Side-chain replacements in a minibinder against a Dyadobacter globin domain

A lysine on one of the target's helices is the most distinctive residue of this site, offering both a hydrocarbon stem to pack against and a charged tip to pair with. The target is a globin domain-containing protein from Dyadobacter, and the design is a helical minibinder of 94 residues.

Target sequence: MTDRKILIIKTTWSYAISQPEITGEMFYEALFEIDPSLQAMFPRDMEQQVRKLTDMITYMVSRLQTMSEIQKDIDAMAIRHAGYGVQDAHYETVGKALLQVLEQRLEDQWDDEASQAWNDLYDMWATSMIKAAHQAR

Starting binder: DEEDEDLSEEDRAILDQYFLKFFAYIAKLIESIPDEEEREELYKELLKADKNQDPEKFFKLFERVIKENPDVDRDELRALYKLMPDFVAFLNSR

Predicted structure:
């Protein structure tokens, strides 16, 4: 990951979570709009899920320069989600929802460079988590 | 690693939010500096402080960047200074 991409991701994420409950609520709304069948996997009260989501992304974004040091935590998260029934195709839906929310929250600060940086980051995260889930099978 | 094991998930989330906010404010101030070589040097220092999660280095870089940026947004500066006492108190409580 280049220094430029790290700067872009950290600054855009900081802006996106100035009100993290709004961003997290928008994410789950986008997720369920793209695939309504996912709603059955979540509780009716989403407040804790919103906090867990934004805390987890913040955790990983904070450690972009030291990703190897948190690989076990990423693997453990992927294994837990596979245990909940998360399939490989669900990672594509999650990525679409995340990028859509970032675009909506960032508005005119969202450009092609930010889009590319977040796409590259998410692809790296999803690939790593899918691999961990498969190896635990 | 053992010191990371002493942090609760809640305390870690709070610390991450503080570092991220300081990172973003400093990066914004650096972007407004007209000299490209100075910006590049300061961005390297910011990333070094970030990699080590070193609050003292963040604060020193913040002071340096304010001095070199004549057009600092006063509302953003005030917001960041309001965070400093809370951040220092949190670090001392750990």
């Amino acid at each position: 990951m280049t220094d430029r991409k790290i700067l872009i991701i950290k600054t855009t994420w900081s802006y996106a979570i100035s009100q993290p409950e709004i961003t997290g609520e928008m994410f789950y709304e986008a997720l369920f709009e793209i695939d309504p069948s996912l709603q059955a996997m979540f509780p009716r009260d989403m407040e804790q899920q919103v906090r867990k989501l934004t805390d987890m992304i913040t955790y990983m974004v904070s450690r972009l320069q030291t990703m190897s040091e948190i690989q076990k935590d990423i693997d453990a998260m992927a294994i837990r989600h596979a245990g909940y029934g998360v399939q490989d195709a669900h990672y594509e839906t999650v990525g679409k929802a995340l990028l859509q929310v970032l675009e909506q929250r960032l508005e005119d600060q969202w450009d092609d460079e930010a889009s590319q940086a977040w796409n590259d980051l998410y692809d790296m995260w999803a690939t790593s988590m899918i691999k961990a889930a498969h190896q635990a099978r | 690693d053992e010191e990371d094991e002493d942090l609760s998930e809640e305390d870690r989330a709070i610390l991450d939010q503080y570092f991220l906010k300081f990172f973003a404010y400093i990066a914004k101030l650096i972007e407004s500096i007209p000299d490209e070589e100075e910006r590049e040097e300061l961005y390297k220092e910011l990333l070094k402080a970030d990699k080590n999660q070193d609050p003292e280095k963040f604060f020193k870089l913040f002071e340096r960047v304010i001095k070199e940026n004549p057009d600092v947004d006063r509302d953003e500066l005030r917001a960041l200074y309001k965070l400093m006492p809370d951040f220092v108190a949190f670090l001392n409580s750990r």

All structures and changes in binding described here are predictions, not measurements.

In the starting model, that lysine, target K10, meets L20 and F23 of the binder's first helix and D50 of its second. The first helix also reaches target Y59, S62 and R63, while the second lies against target D3, I6, L7 and Q65. Every replacement is in the binder. Each variant is compared with the parent sequence, the best design up to that point, and is carried forward only where stated.

1. The first variant is Q17I+L20F. Binder Q17 grazes target D55, and L20 rests on target K10, W13, S14 and I17. Predicted affinity falls sharply. The ring keeps target W13 and S14 but exchanges K10 and I17 for T58 and S62, and binder D16 loses its packing on S62. The new isoleucine finds no steady partner. Phenylalanine may fit poorly where leucine sat, although the two replacements cannot be separated.

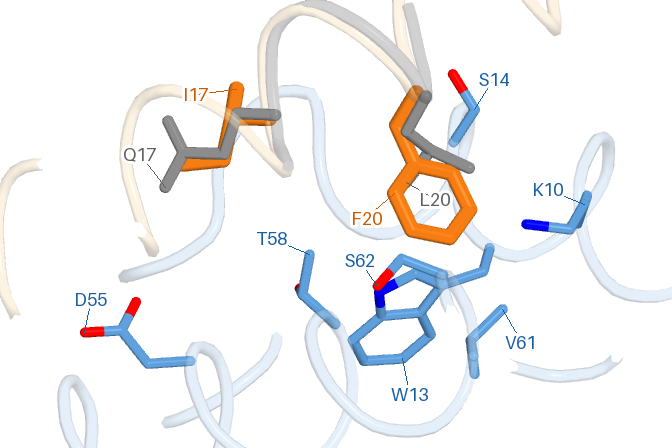
L20F and Q17I near target K10, W13, S14, T58 and S62, with old side chains in gray, new ones in orange and target residues in blue. The close-ups each come from a single predicted structure, whose polar contacts are dashed; some don't hold up in repeat predictions, and the text doesn't count them.

2. R12H+L20W+F23M alters three contacts on the first helix: R12 with target Y59, L20 with the surface around target W13, and F23 with target L7, K10 and T11. The variant is far inferior by the score. The model cannot place the complex with confidence, so there are no new contacts to interpret. Reshaping two neighbouring hydrophobic side chains at once plausibly spoils the fit.

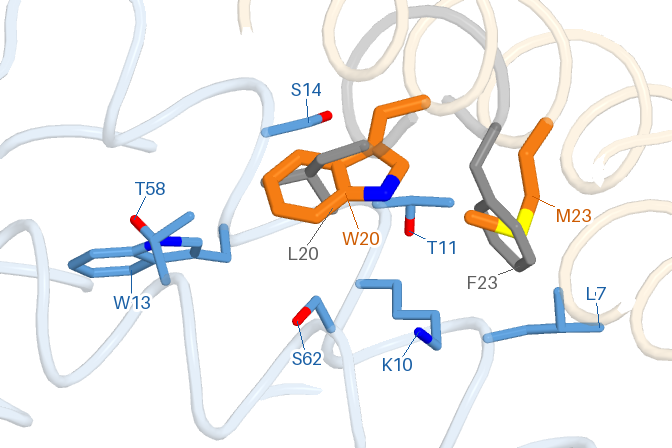
L20W and F23M with target L7, K10, T11, W13 and S14.

3. In K51E+Q53V, the binder's lysine originally lies against target Q65 and its glutamine brushes target S62. Predicted affinity is essentially unchanged. Glutamate still packs on Q65, valine has no lasting contact, and binder L20 slips off target I17. The Q65 contact seems not to require a positive charge.

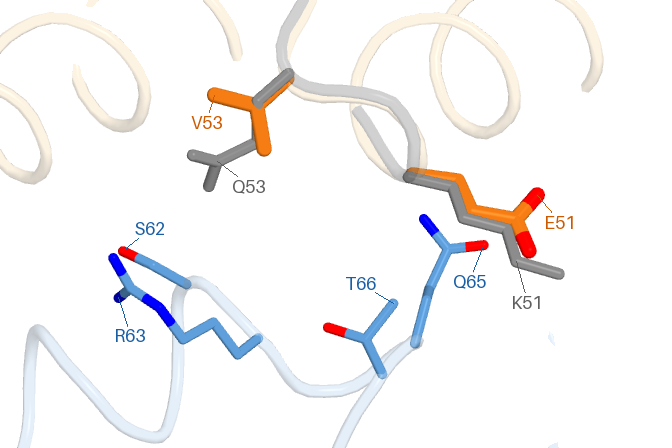
K51E and Q53V beside target S62, R63, Q65 and T66.

4. K21G+F23Y replaces a lysine that just reaches target S14 and the phenylalanine lying on target L7, K10 and T11. A large fall in predicted affinity follows. Tyrosine retains all three partners, though binder L20 loses target I17 and binder L47 loses target I6. The added hydroxyl may be hard to accommodate, and glycine may weaken the helix.

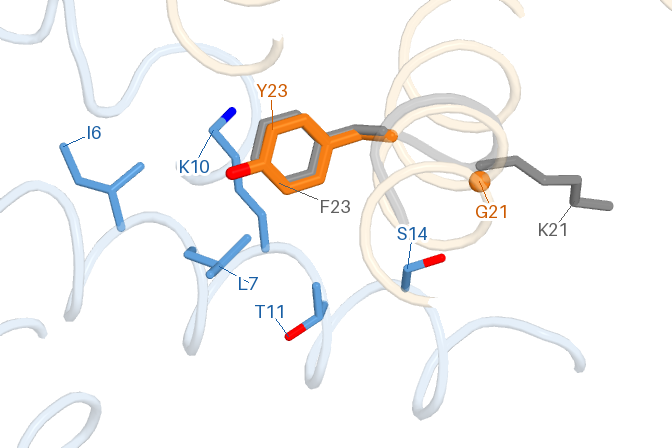
F23Y and K21G with target I6, L7, K10, T11 and S14.

5. E3F+A27V+Q53V involves binder E3, which has no steady contact, and A27 and Q53, which skim target T11 and S62 respectively. The score hardly distinguishes it from the parent sequence. V27 lightly touches target L7 and T11, the other new residues have no regular partner, and binder L20 loses target I17. The added hydrophobic surface probably remains too exposed to help.

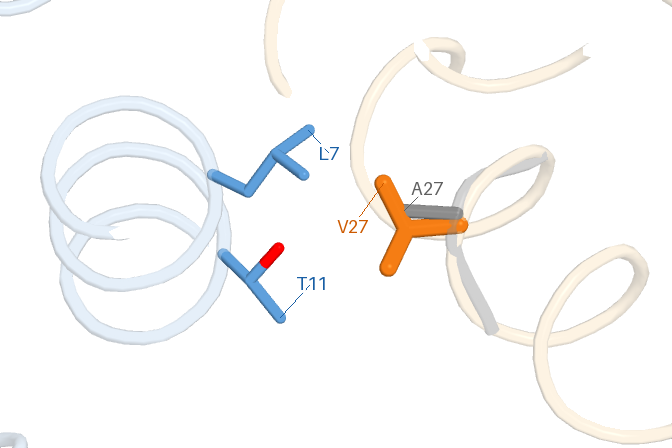
A27V beside target L7 and T11.

6. D4Y+I66E changes a loop residue and a residue of the third helix, neither in steady contact with the target. Predicted affinity rises, and this variant becomes the parent sequence. Both new side chains also stay off the target, and binder L20 no longer packs on target I17. The contacts do not explain the gain; an effect on the binder's own fold is possible.

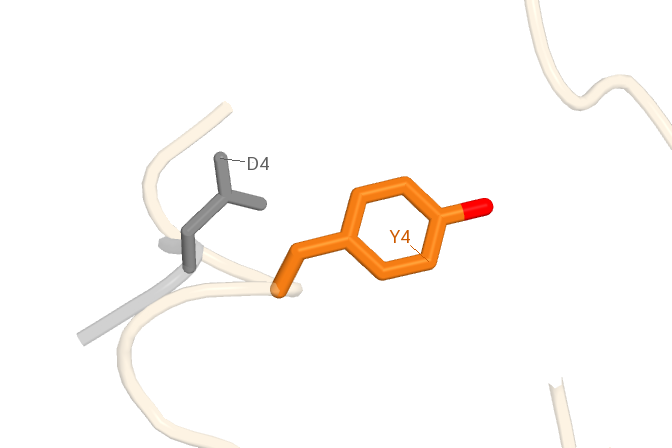
D4Y, with no target residue close enough to be drawn.

7. A13I+K21Q+A27V acts on three first-helix residues that graze target D55, S14 and T11, in that order. Predicted affinity holds level. The isoleucine now packs on D55, and binder L20 gains a backbone hydrogen bond to S14, while positions 21 and 27 remain marginal. A hydrocarbon side chain may gain little from meeting an aspartate.

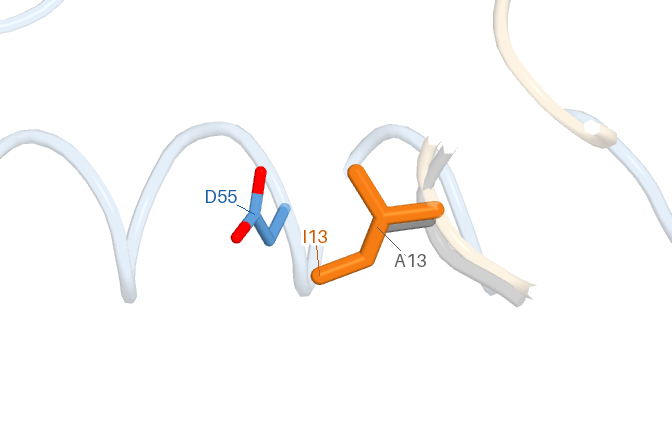
A13I next to target D55.

8. Next comes K28Q+L47N. Binder K28 is just within reach of target Q109, whereas L47 packs on target D3, I6 and Q65 and forms a backbone hydrogen bond to Q65. By the score, the variant is much inferior. Asparagine preserves the hydrogen bond but none of the packing, glutamine has no steady contact, and binder K51 picks up target T66. Loss of the leucine's nonpolar surface is a likely cause, though K28Q may contribute.

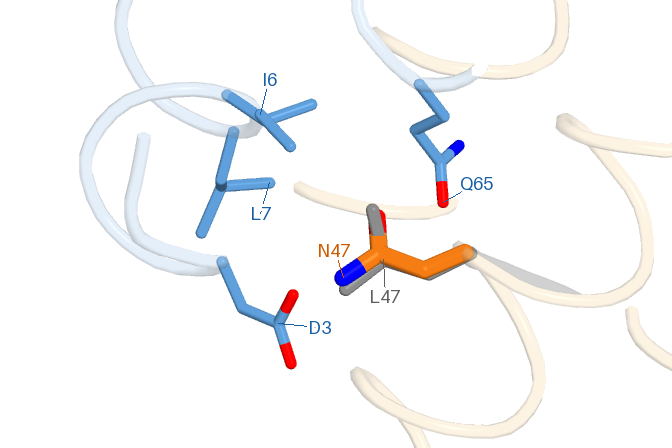
L47N among target D3, I6, L7 and Q65.

9. Q17A+L20F+D50E combines changes on two helices. Binder Q17 skims target D55 and T58, L20 covers target K10, W13 and S14, and D50 packs on K10, forms a salt bridge with it and hydrogen-bonds to target Q65. Predicted affinity drops steeply. F20 adds target I17 and V61, and E50 keeps K10 but loses the bond to Q65. Meanwhile, binder R12, D16 and A24 lose their packing on target Y59, S62 and T11. The ring may gain local contacts by displacing the rest of its helix.

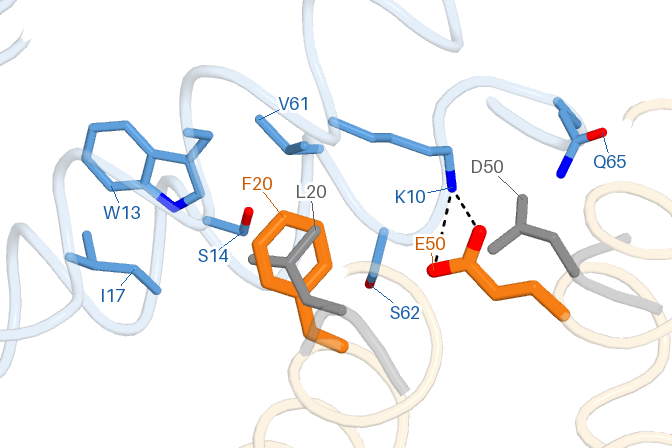
L20F and D50E with target K10, W13, S14, I17, V61 and Q65.

10. In R12I+F23Y, the outgoing arginine packs on target Y59 close to the like charge of target R63, and the phenylalanine sits on target L7, K10 and T11. The result is far inferior by the score. Isoleucine keeps Y59 without the charge repulsion, while tyrosine loses T11. As variant 4 shares F23Y, suspicion falls on the hydroxyl, which may be costly to bury beside L7.

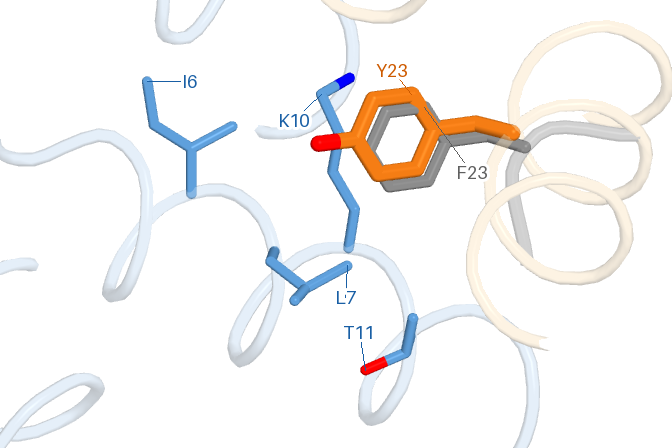
F23Y against target I6, L7, K10 and T11.

11. L20M+L46Y+D50E replaces the leucine on target K10, W13 and S14, another that brushes target L7, and the aspartate linking target K10 and Q65. Predicted affinity falls a long way. Methionine trades K10 for target V61, tyrosine makes no steady contact, and glutamate keeps both polar links but stops packing on K10. Binder D16, A24 and L47 each lose a packing contact. Preserving the polar links appears insufficient when the surrounding fit loosens.

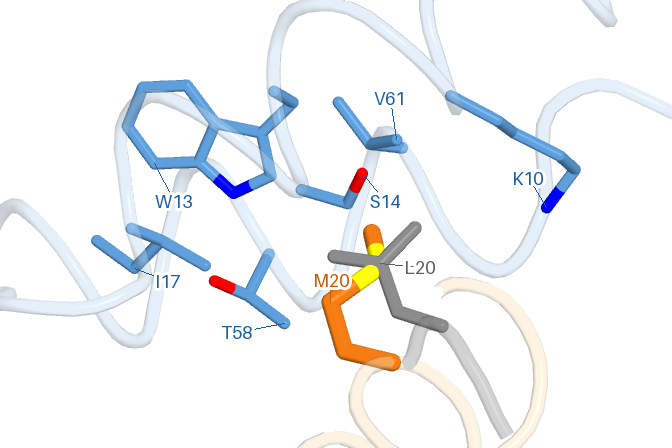
L20M with target K10, W13, S14, I17 and V61.

12. F23E+L47M+D50E changes binder F23, on target L7, K10 and T11; L47, on target D3, I6 and Q65; and D50, paired with K10 and Q65. Here the predicted loss of affinity is large. E23 packs only on K10. M47 adds L7 but loses the backbone hydrogen bond, and E50 retains its polar links without the packing. Putting a charge in place of the ring is probably costly, even with a lysine nearby.

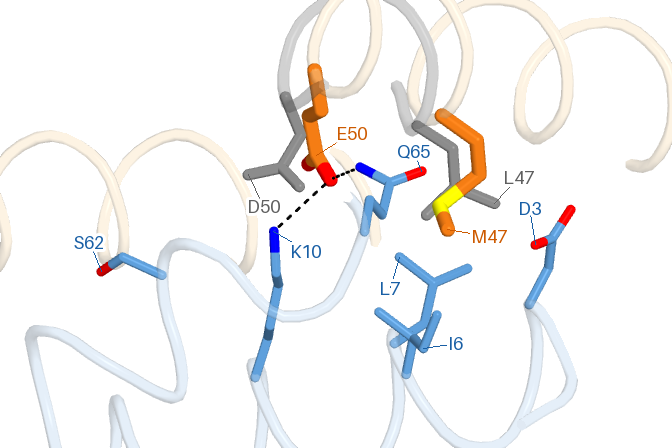
L47M and D50E with target D3, I6, L7, K10 and Q65.

13. In A13F+L20V+Q53E, the original alanine grazes target D55, the leucine covers target K10, W13 and S14, and the glutamine hydrogen-bonds to the backbone of target S62. Predicted affinity falls. Binder F13 packs on target D55 and Y59, and E53 forms a salt bridge with target R63, but V20 touches only S14 and S62. Valine seems too short to reach K10 and W13, and the new contacts may only partly compensate.

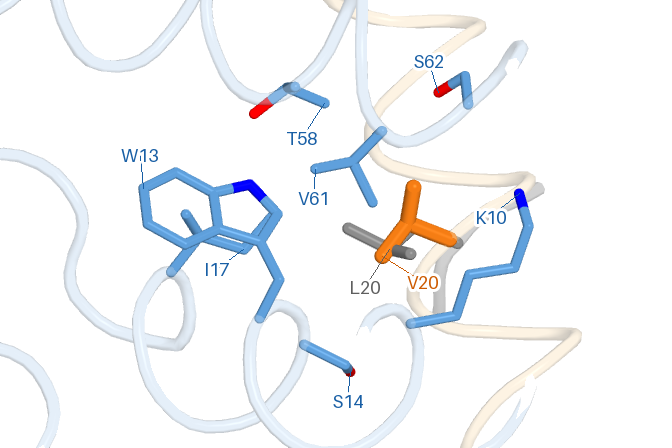
L20V near target K10, W13, S14 and S62.

14. R12E+F23Y+A27G removes the arginine on target Y59 near R63, the phenylalanine on target L7, K10 and T11, and an alanine that skims T11. The score places it far below the parent sequence. E12 only brushes Y59 and R63, forming no salt bridge; Y23 loses T11, and glycine has no steady contact. F23Y is again a plausible cause, with helix destabilization by glycine another.

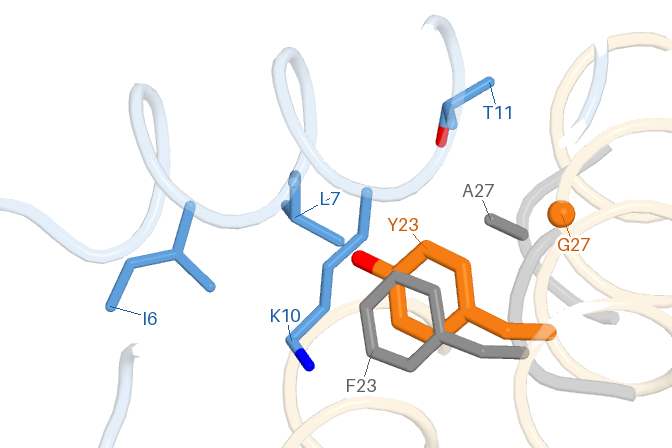
F23Y and A27G beside target I6, L7, K10 and T11.

15. F22M+E38Q+N52E changes three helical positions that have no regular contact with the target. The variant is superior by the score and becomes the parent sequence. None of the new side chains settles on the target either, so direct contacts cannot account for the result. Altered packing or charge within the binder may be responsible.

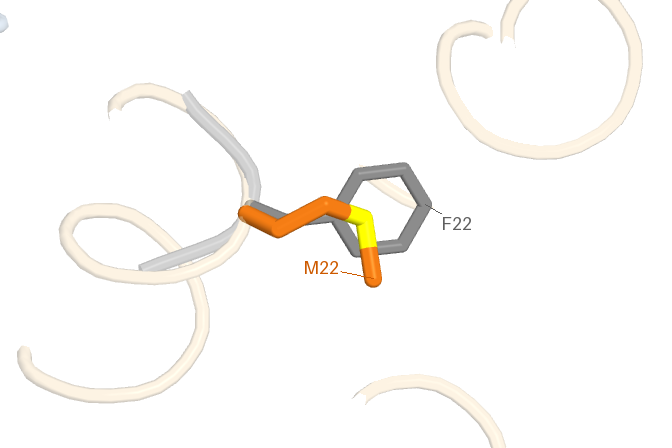
F22M, with no target residue near enough to be shown.

16. D6S+K51E+Q53V replaces a loop aspartate with no steady contact, the lysine on target Q65 and the glutamine grazing target S62. Predicted affinity declines. E51 keeps Q65 and V53 brushes target R63. Binder Y4 and D16 gain target Y59, and A13 gains target D55, but D16 loses both S62 and its salt bridge with R63, and binder Y25 leaves target Y15. Since K51E+Q53V was neutral in variant 3, D6S or the changed parent sequence may underlie this shift.

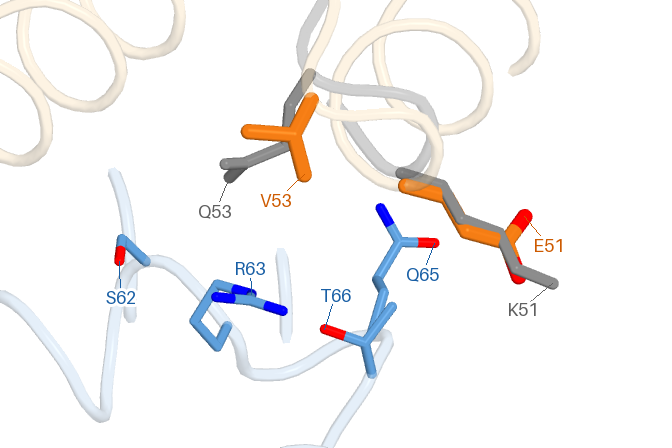
K51E and Q53V with target S62, R63, Q65 and T66.

17. In A13I+Q17V+I33L, binder A13 starts out just touching target D55, Q17 grazes target D55 and T58, and I33 is off the interface. There is no appreciable change in predicted affinity. The new isoleucine packs on D55 and the valine on target I17, while binder Y25 and E76 lose their contacts with target Y15. The gains and losses may cancel, or all may be minor.

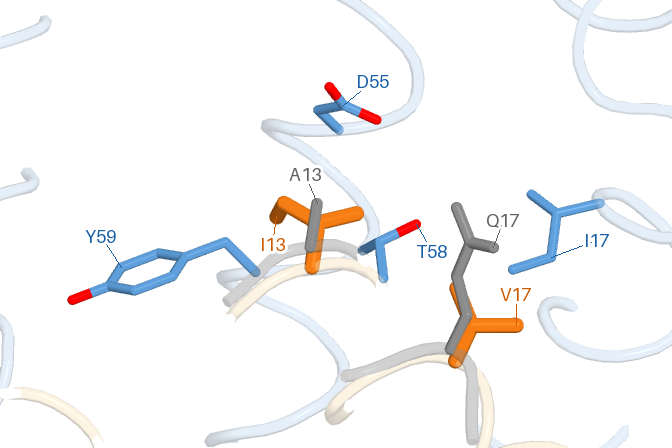
Q17V and A13I near target I17, D55, T58 and Y59.

18. Q17V+A79E changes the glutamine skimming target D55 and T58 and a fourth-helix alanine with no steady contact. Variant and parent sequence are about equal by the score. Valine lightly touches target I17 and T58, and glutamate stays clear of the target. Binder position 17 appears peripheral enough to accept a polar or a small nonpolar side chain.

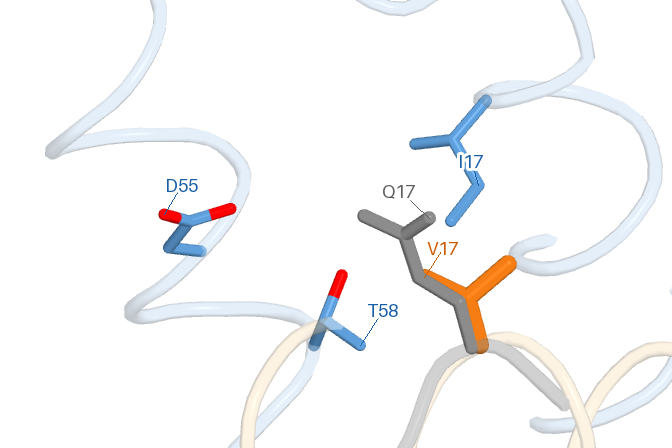
Q17V beside target I17, D55 and T58.

19. K28L+Y43F replaces the binder lysine that, in this parent sequence, packs on target Y15, and the tyrosine that packs on target L7. Predicted affinity falls heavily. F43 keeps L7 and binder F23 gains target T11, but L28 has no steady contact, and binder Y25 and E76 also leave Y15. Losing Y15 may matter, yet variant 17 shed those same Y25 and E76 contacts without penalty. The lysine itself or the missing hydroxyl at position 43 could be responsible.

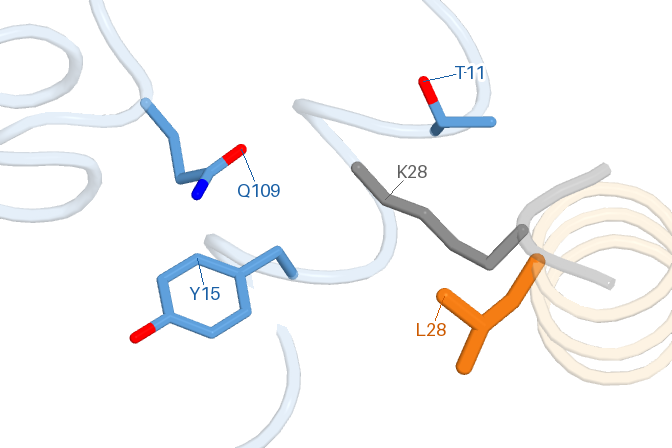
K28L near target T11, Y15 and Q109.

The best design overall is variant 15, which carries D4Y+F22M+E38Q+N52E+I66E relative to the start. Its predicted affinity is higher than that of the starting binder, and its interface is modelled with confidence.

Final binder: DEEYEDLSEEDRAILDQYFLKMFAYIAKLIESIPDEEQREELYKELLKADKEQDPEKFFKLFERVEKENPDVDRDELRALYKLMPDFVAFLNSR

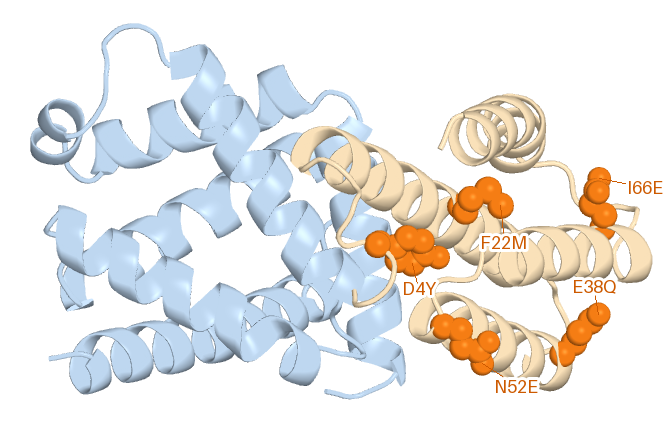
The final complex, with the target in pale blue, the binder in pale orange and the side chains that differ from the start as orange spheres.

The predictions favor a binder that surrounds target K10 with close-fitting side chains. Leucine at binder position 20 covers the lysine together with target W13 and S14, and phenylalanine at 23 bridges it to target L7. Aspartate at 50 pairs with its charge and hydrogen-bonds to target Q65. Beside these, binder L47 provides nonpolar packing on target D3, I6, L7 and Q65, and Y43 adds a ring against L7. At the flanks, binder D16 pairs with target R63, while A24, Y25, K28 and E76 gather around target Y15.

The models argue against larger or smaller side chains at binder position 20, a hydroxyl or charge at 23, a small polar residue at 47 and a longer acid at 50. They also favor keeping K28 and Y43, and avoiding glycine in the first helix. Each caution is an inference, because no replacement was made alone. Binder positions 13, 17, 27 and 53 accept some nonpolar replacements without predicted benefit. Both rises in predicted affinity come from changes outside the contact surface, with the residues around target K10 left intact.